Engineer: A cysteine sits in the strands of this site, among aromatic, aliphatic and charged neighbours. The target is a DUF1854 domain-containing protein from a Poribacteria bacterium, and the binder is a 70-residue helical minibinder.

Target: MRDWQRQGMTKPIDLKSIRLFYHPDGKPRLIIKDDRCYLSVKAVFSAPLSHPNVYISLIDDKGQEICMITSLDDLDEVTGEVIQKELSKRYLSAIIHKIDEVRSEFGVSYWNVQTDRGWREFVVEENPNQFIWLSERRVLILDVDGNRFEIPDYTQLDADSAKMMVHLT

Starting binder: QFEELASRSFFSAEQMQKLMSSLKEQLDEEGYDESDPDAAGRVLARNFGEFFGSPEAIFDFLDSFLELNQ

Structure prediction before any mutation:
């Protein structure tokens, strides 16, 4: 008997084989080509136990991980758009409209920002995975405490803020 | 009921009945519960995907199949 037939870890899912789309509007449906379908899914941020990296995971109705999104570039356009929309719906983020200061110490950066929820101070690990580019202009920043900060369009920030943002990503 | 479901997909009522019967038979052969949406979706995607002209039609069918078997 083959080992994968007994009880195995999930085989890696080829991100090029997935299609995530709304049908009807607002209901995310997932197909993994020639493999299976999911009537609805959730998109969540997750962190592996061994490292403080944050990833996007697709989760089924039973709370089990379907797959981890390791590269947005491997996804078709509609799938990527649905993931972005579902993350935005699920997570409440403070919207940054000005960056007052960013300074780096001891492998982290300290941020002072103005948000739609007031002035905020937070700490981000110096790790590219703490910056999730949802589009060419839109970025989500994850702090060490699990708080979420969003820049909807970095080109709309003032020149000093945009400069600080580009140098840190 | 089948006529309404067929109008929501590109299957005739007769084709819809045949596909639902085939899916039930395959689920039974593999030992799955007909009411389990994960099993139905898996069997459909692996064995009957060529019957659907679009991914939307797959989910129209699955929604209908599970509703009728509740």

Analyst: That cysteine is the target's C37, and the binder approaches its strands with helices 3 and 4. Every structure and outcome here is a prediction, untested by experiment. Each candidate is compared with the working design, the best so far.

Engineer: What's the likely effect of P55I/E56Q/F59W/D63Q?

Analyst: Likely a large loss in binding. All sit on helix 4, where the binder's P55 and E56 rest on the target's F21, and D63 pairs with the target's R29. The binder's F59 nestles among the target's F21, R29, I31, C37, Y38 and L39. Tryptophan may crowd that patch, but the candidate has no reliable placement, and no swap can be singled out.

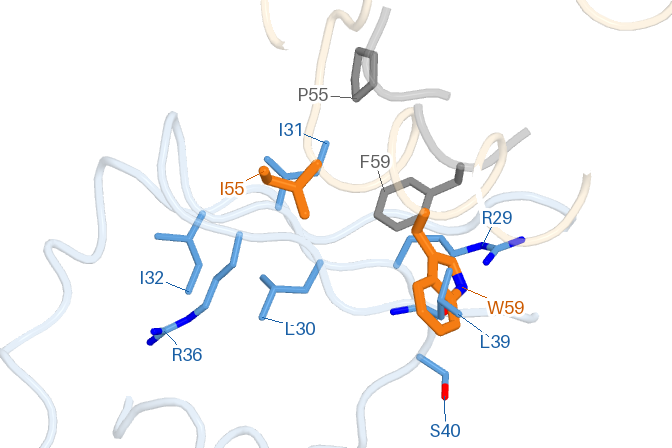
F59W and P55I laid onto the earlier pose near the target's R29, I31 and L39, with old side chains gray, new ones orange and target residues blue. Only one of the repeated predictions is pictured each time, with dashes for its possible hydrogen bonds; the discussion ignores those that don't recur across predictions.

Engineer: How should D38Y affect complex formation?

Analyst: It is predicted to be strongly disfavoured. The binder's D38, on helix 3, forms a salt bridge with the target's K62. Tyrosine trades that for a hydrogen bond to the target's D61, while the binder's R46 loses its hold on the target's D35. The bulky ring may shift the helix.

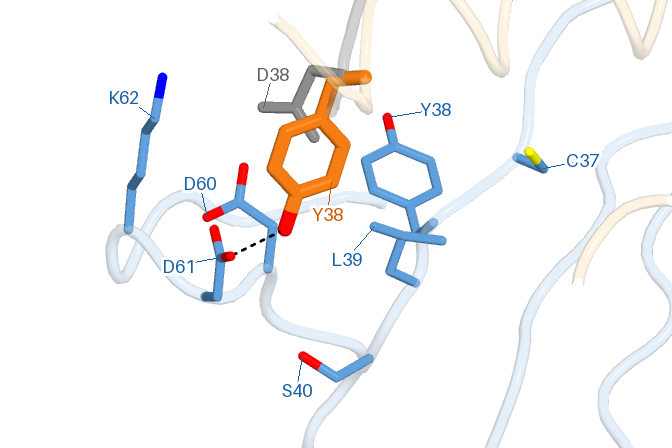
D38Y beside the target's D60, D61 and K62.

Engineer: With F59A, is binding tightened or loosened?

Analyst: Greatly loosened, by the look of it. Of the patch that phenylalanine covers, alanine reaches only the target's F21. Other contacts appear, including a backbone hydrogen bond from the binder's G41 to the target's C37, but they apparently cannot replace the buried ring.

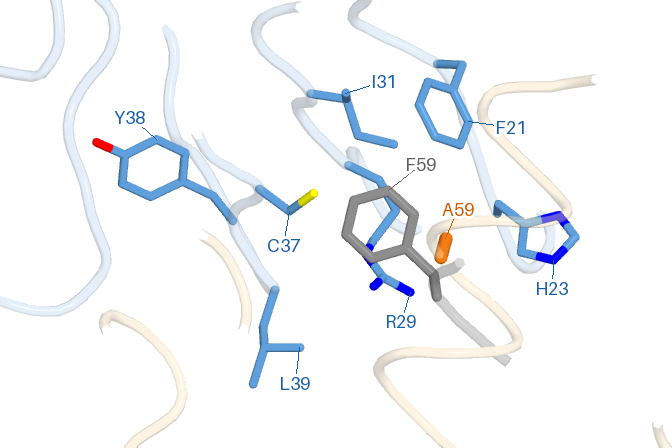
F59A with the target's F21, R29, I31, C37 and L39.

Engineer: Does D36S/R46E/E56L/F59Y improve complementarity?

Analyst: No, predicted binding worsens sharply, and no dependable pose emerges. The binder's D36, in a loop, only grazes the target's K62, but R46 on helix 3 makes a salt bridge and a backbone hydrogen bond with the target's D35. Glutamate there could repel D35, and tyrosine at 59 could bury a hydroxyl awkwardly. Neither suspicion is tested alone.

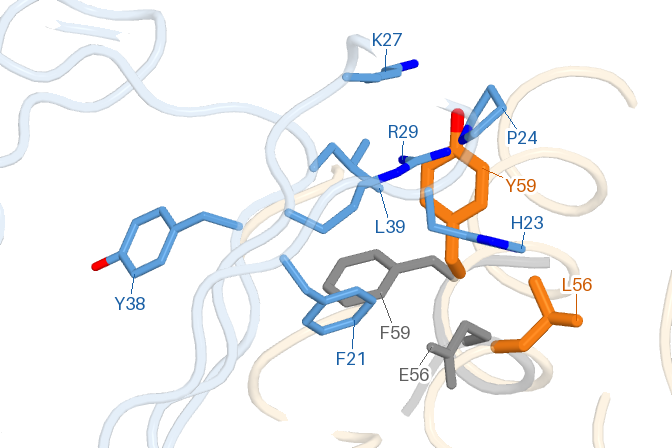
F59Y and E56L laid onto the earlier pose near the target's F21, H23 and R29.

Engineer: Any binding benefit from F59P?

Analyst: None, it's a major predicted liability. Proline removes the aromatic ring and a backbone hydrogen bond donor within helix 4. It may spoil both packing and helix, though the pose is too uncertain to tell.

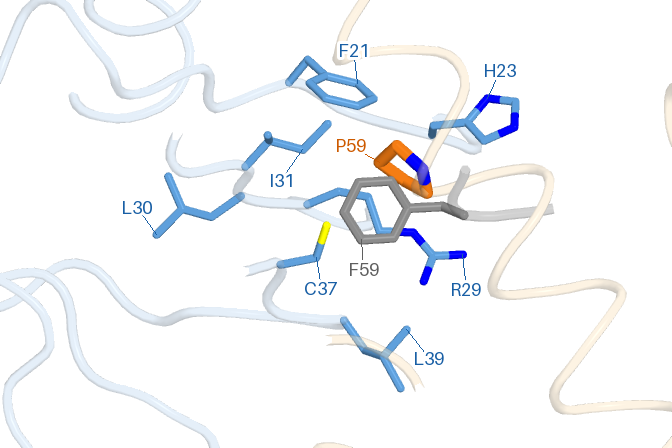
F59P laid onto the earlier pose near the target's F21, I31 and C37.

Engineer: Is A45M an upgrade over the working design?

Analyst: Yes, a predicted upgrade, and it is carried forward. Alanine on helix 3 touches the target's R36, while methionine also reaches C37, plausibly filling spare room with its flexible, nonpolar chain. The binder's R42 gains a salt bridge with the target's D35, although the binder's L62 slips off the target's L39.

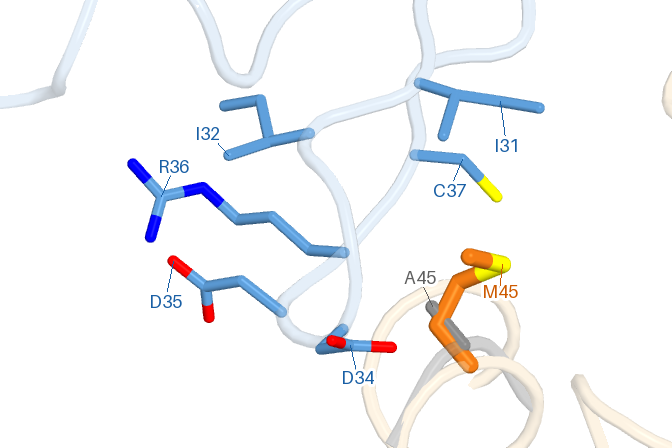
A45M beside the target's R36 and C37.

Engineer: What's the likely effect of L66G?

Analyst: Likely a large loss. The binder's L66, on helix 4, now leans on the target's L39, and glycine makes no lasting contact. The binder's L62 returns to L39, but its R42 loses the bridge to the target's D35. Glycine probably costs helix stability as well as packing.

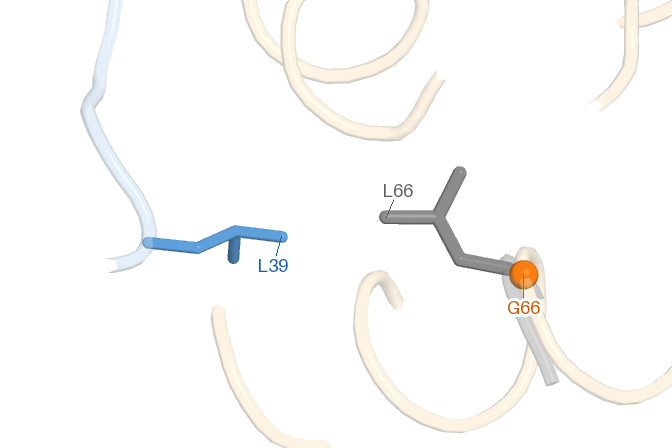
L66G beside the target's L39.

Engineer: What does P55D do to complex formation?

Analyst: It is predicted to be favoured, so the swap joins the working design. Proline lies against the target's F21. Aspartate keeps that contact, adds the target's I31 and forms a salt bridge with its R19. An acid seems well suited to this positive edge of the nonpolar patch.

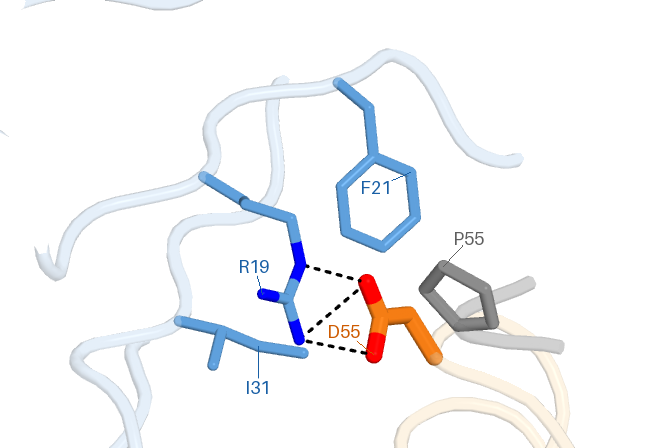
P55D with the target's R19, F21 and I31.

Engineer: Does Y32H/G41K/E56V/F59Q tighten or loosen binding?

Analyst: It loosens it greatly in the prediction, and the binder adopts a different pose. Its V56 touches the target's S46 instead of F21 and H23, while H32, K41 and Q59 hold no stable contact. Losing the ring at 59 or adding bulk at 41 could each dislodge it.

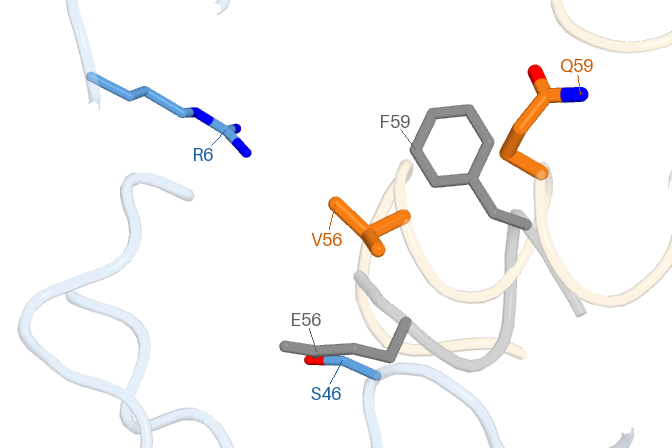
F59Q and E56V, with the old binder laid onto the new pose, near the target's R6 and S46.

Engineer: Does Y32H/R42H/E56H/D63A improve the fit?

Analyst: No, computed binding is much worse. The binder's H56 keeps the old contacts, and loop position 32 stays clear of the target. But the target's R29 loses its salt bridge with the binder's D63, and the target's D35 loses those with both R42 and R46, though H42 bonds to its backbone. The missing charge pairs probably matter, but their shares are unknown.

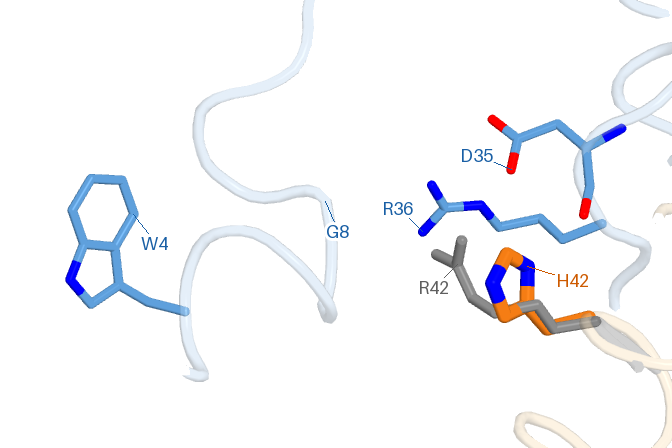
R42H beside the target's D35 and R36.

Engineer: Any benefit from R42K?

Analyst: No benefit and no harm predicted, so arginine stays. Lysine still lies along the target's R36 but lacks the bridge to D35, and the binder's L66 eases off the target's L39. That bridge seems dispensable, perhaps because arginine also brings its charge close to the positive R36.

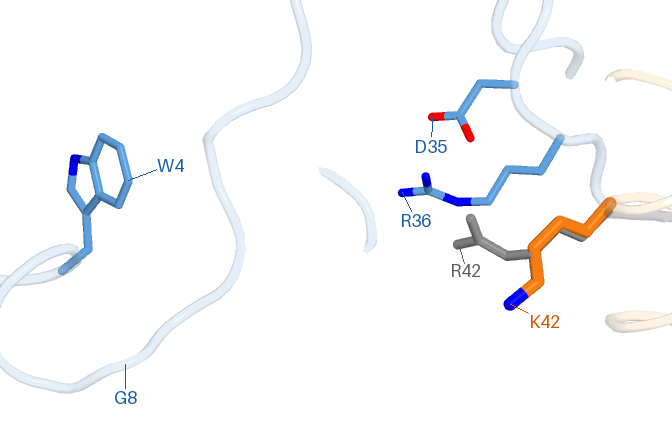
R42K beside the target's D35 and R36.

Engineer: Is G41R an upgrade?

Analyst: No, it's a steep predicted downgrade, with no trustworthy pose. The binder's G41, on helix 3, just brushes the target's R36 and C37. There may be no room for a long side chain, especially a positive one beside R36.

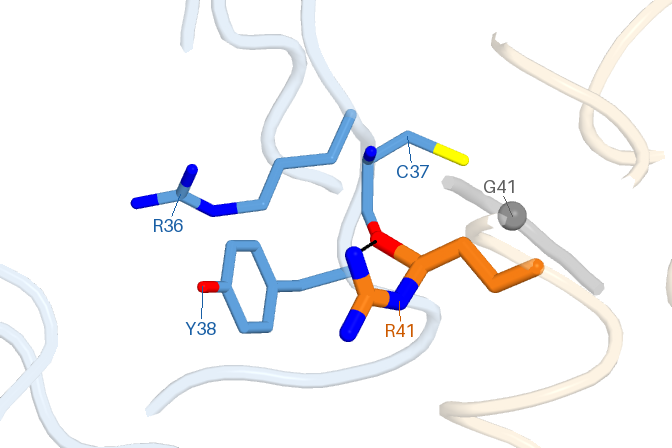
G41R near the target's R36, C37 and Y38.

Engineer: What's the likely effect of Y32L/R42Q/M45I/F59A?

Analyst: Likely a large loss. The binder's L32 stays off the target, Q42 keeps only the target's R36, and I45 spreads across the target's D34 through C37. The binder's R46 loses its hydrogen bond to the target's D35, and A59 again reaches only the target's F21. F59A is very costly alone, so it could account for this without revealing much about the others.

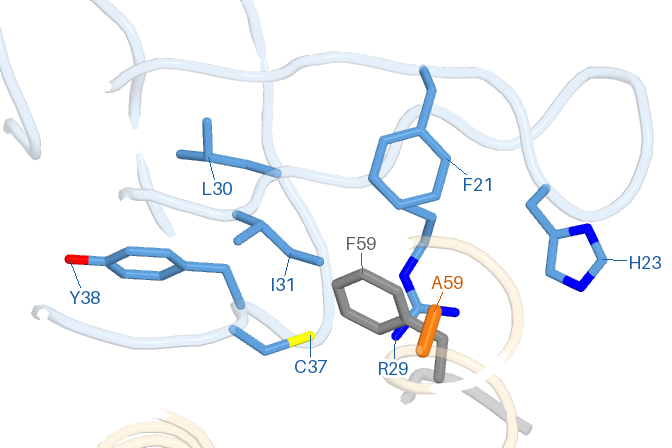
F59A with the target's F21, R29, I31 and C37.

Engineer: How should F10G/Q26R/F51N/D60E affect complex formation?

Analyst: It is predicted to be favoured, and all four swaps are kept. On helix 4, the binder's E60 preserves the hydrogen bond that aspartate makes to the target's H23 and also packs against it, as its extra length may allow. Positions 10, 26 and 51 have no persistent target contact before or after, yet could affect the fold, so the credit belongs to the group.

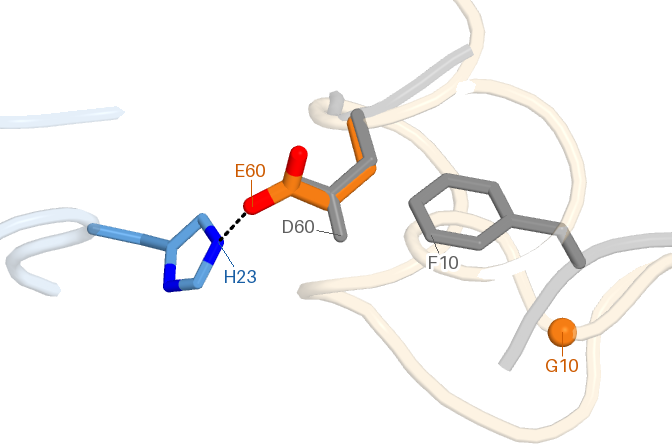
D60E and F10G, with the target's H23.

Engineer: With D38N, is binding tightened or loosened?

Analyst: Seemingly neither, and aspartate stays. Asparagine gives up the bridge to the target's K62 and rests on the target's Y38, while the binder's D36 takes over K62. Losing the charge at 38 is therefore tolerable in the model, which points to bulk as tyrosine's problem.

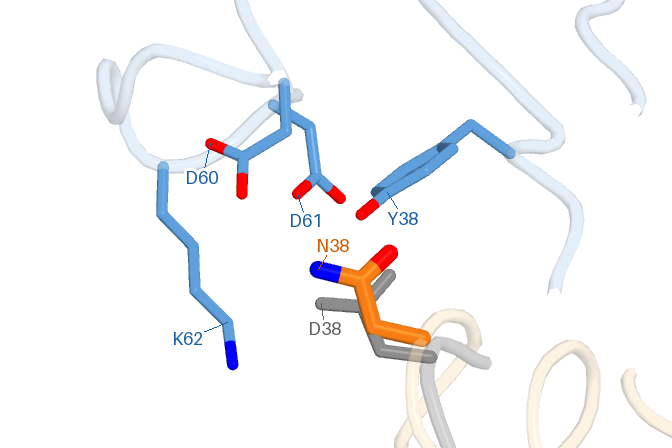
D38N with the target's Y38, D60 and K62.

Engineer: Does L66E improve complementarity?

Analyst: No, predicted binding worsens. Both leucine and glutamate only skim the target's L39 here, so the direct contacts explain little. The binder's D36 and D38 gain contacts with the target's K62 and Y38 respectively, but F59 loses Y38. As with glycine, removing leucine may unsettle helix 4.

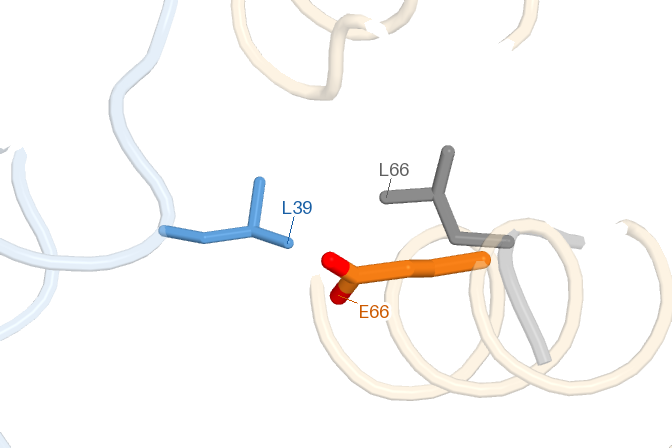
L66E beside the target's L39.

Engineer: Which design comes out best overall?

Analyst: The one carrying F10G/Q26R/A45M/F51N/P55D/D60E. It is predicted to bind far better than the start, with a confidently modelled interface.

Final binder: QFEELASRSGFSAEQMQKLMSSLKERLDEEGYDESDPDAAGRVLMRNFGENFGSDEAIFEFLDSFLELNQ

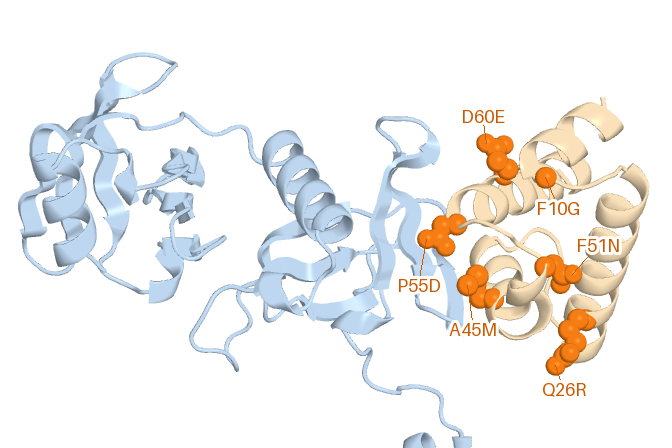
The final complex, with the target pale blue, the binder pale orange and side chains that differ from the start as orange spheres.

Engineer: So what does this target want from a binder?

Analyst: The predictions favour phenylalanine at binder position 59, covering the patch around the target's F21, I31, C37 and L39. They favour methionine at 45 against the target's R36 and C37, glycine at 41 and leucine at 66.

Around that core, they favour aspartate at 55 for the target's R19. The best design also pairs its E60 with the target's H23, D63 with R29, and R46 with D35, though none of these is tested alone. Binder positions 38 and 42 tolerate the conservative swaps to asparagine and lysine.

The predictions argue against alanine or proline at 59, and no candidate replacing that phenylalanine fares well. They also discourage a bulky ring at 38, a long positive side chain at 41, and glycine or glutamate at 66.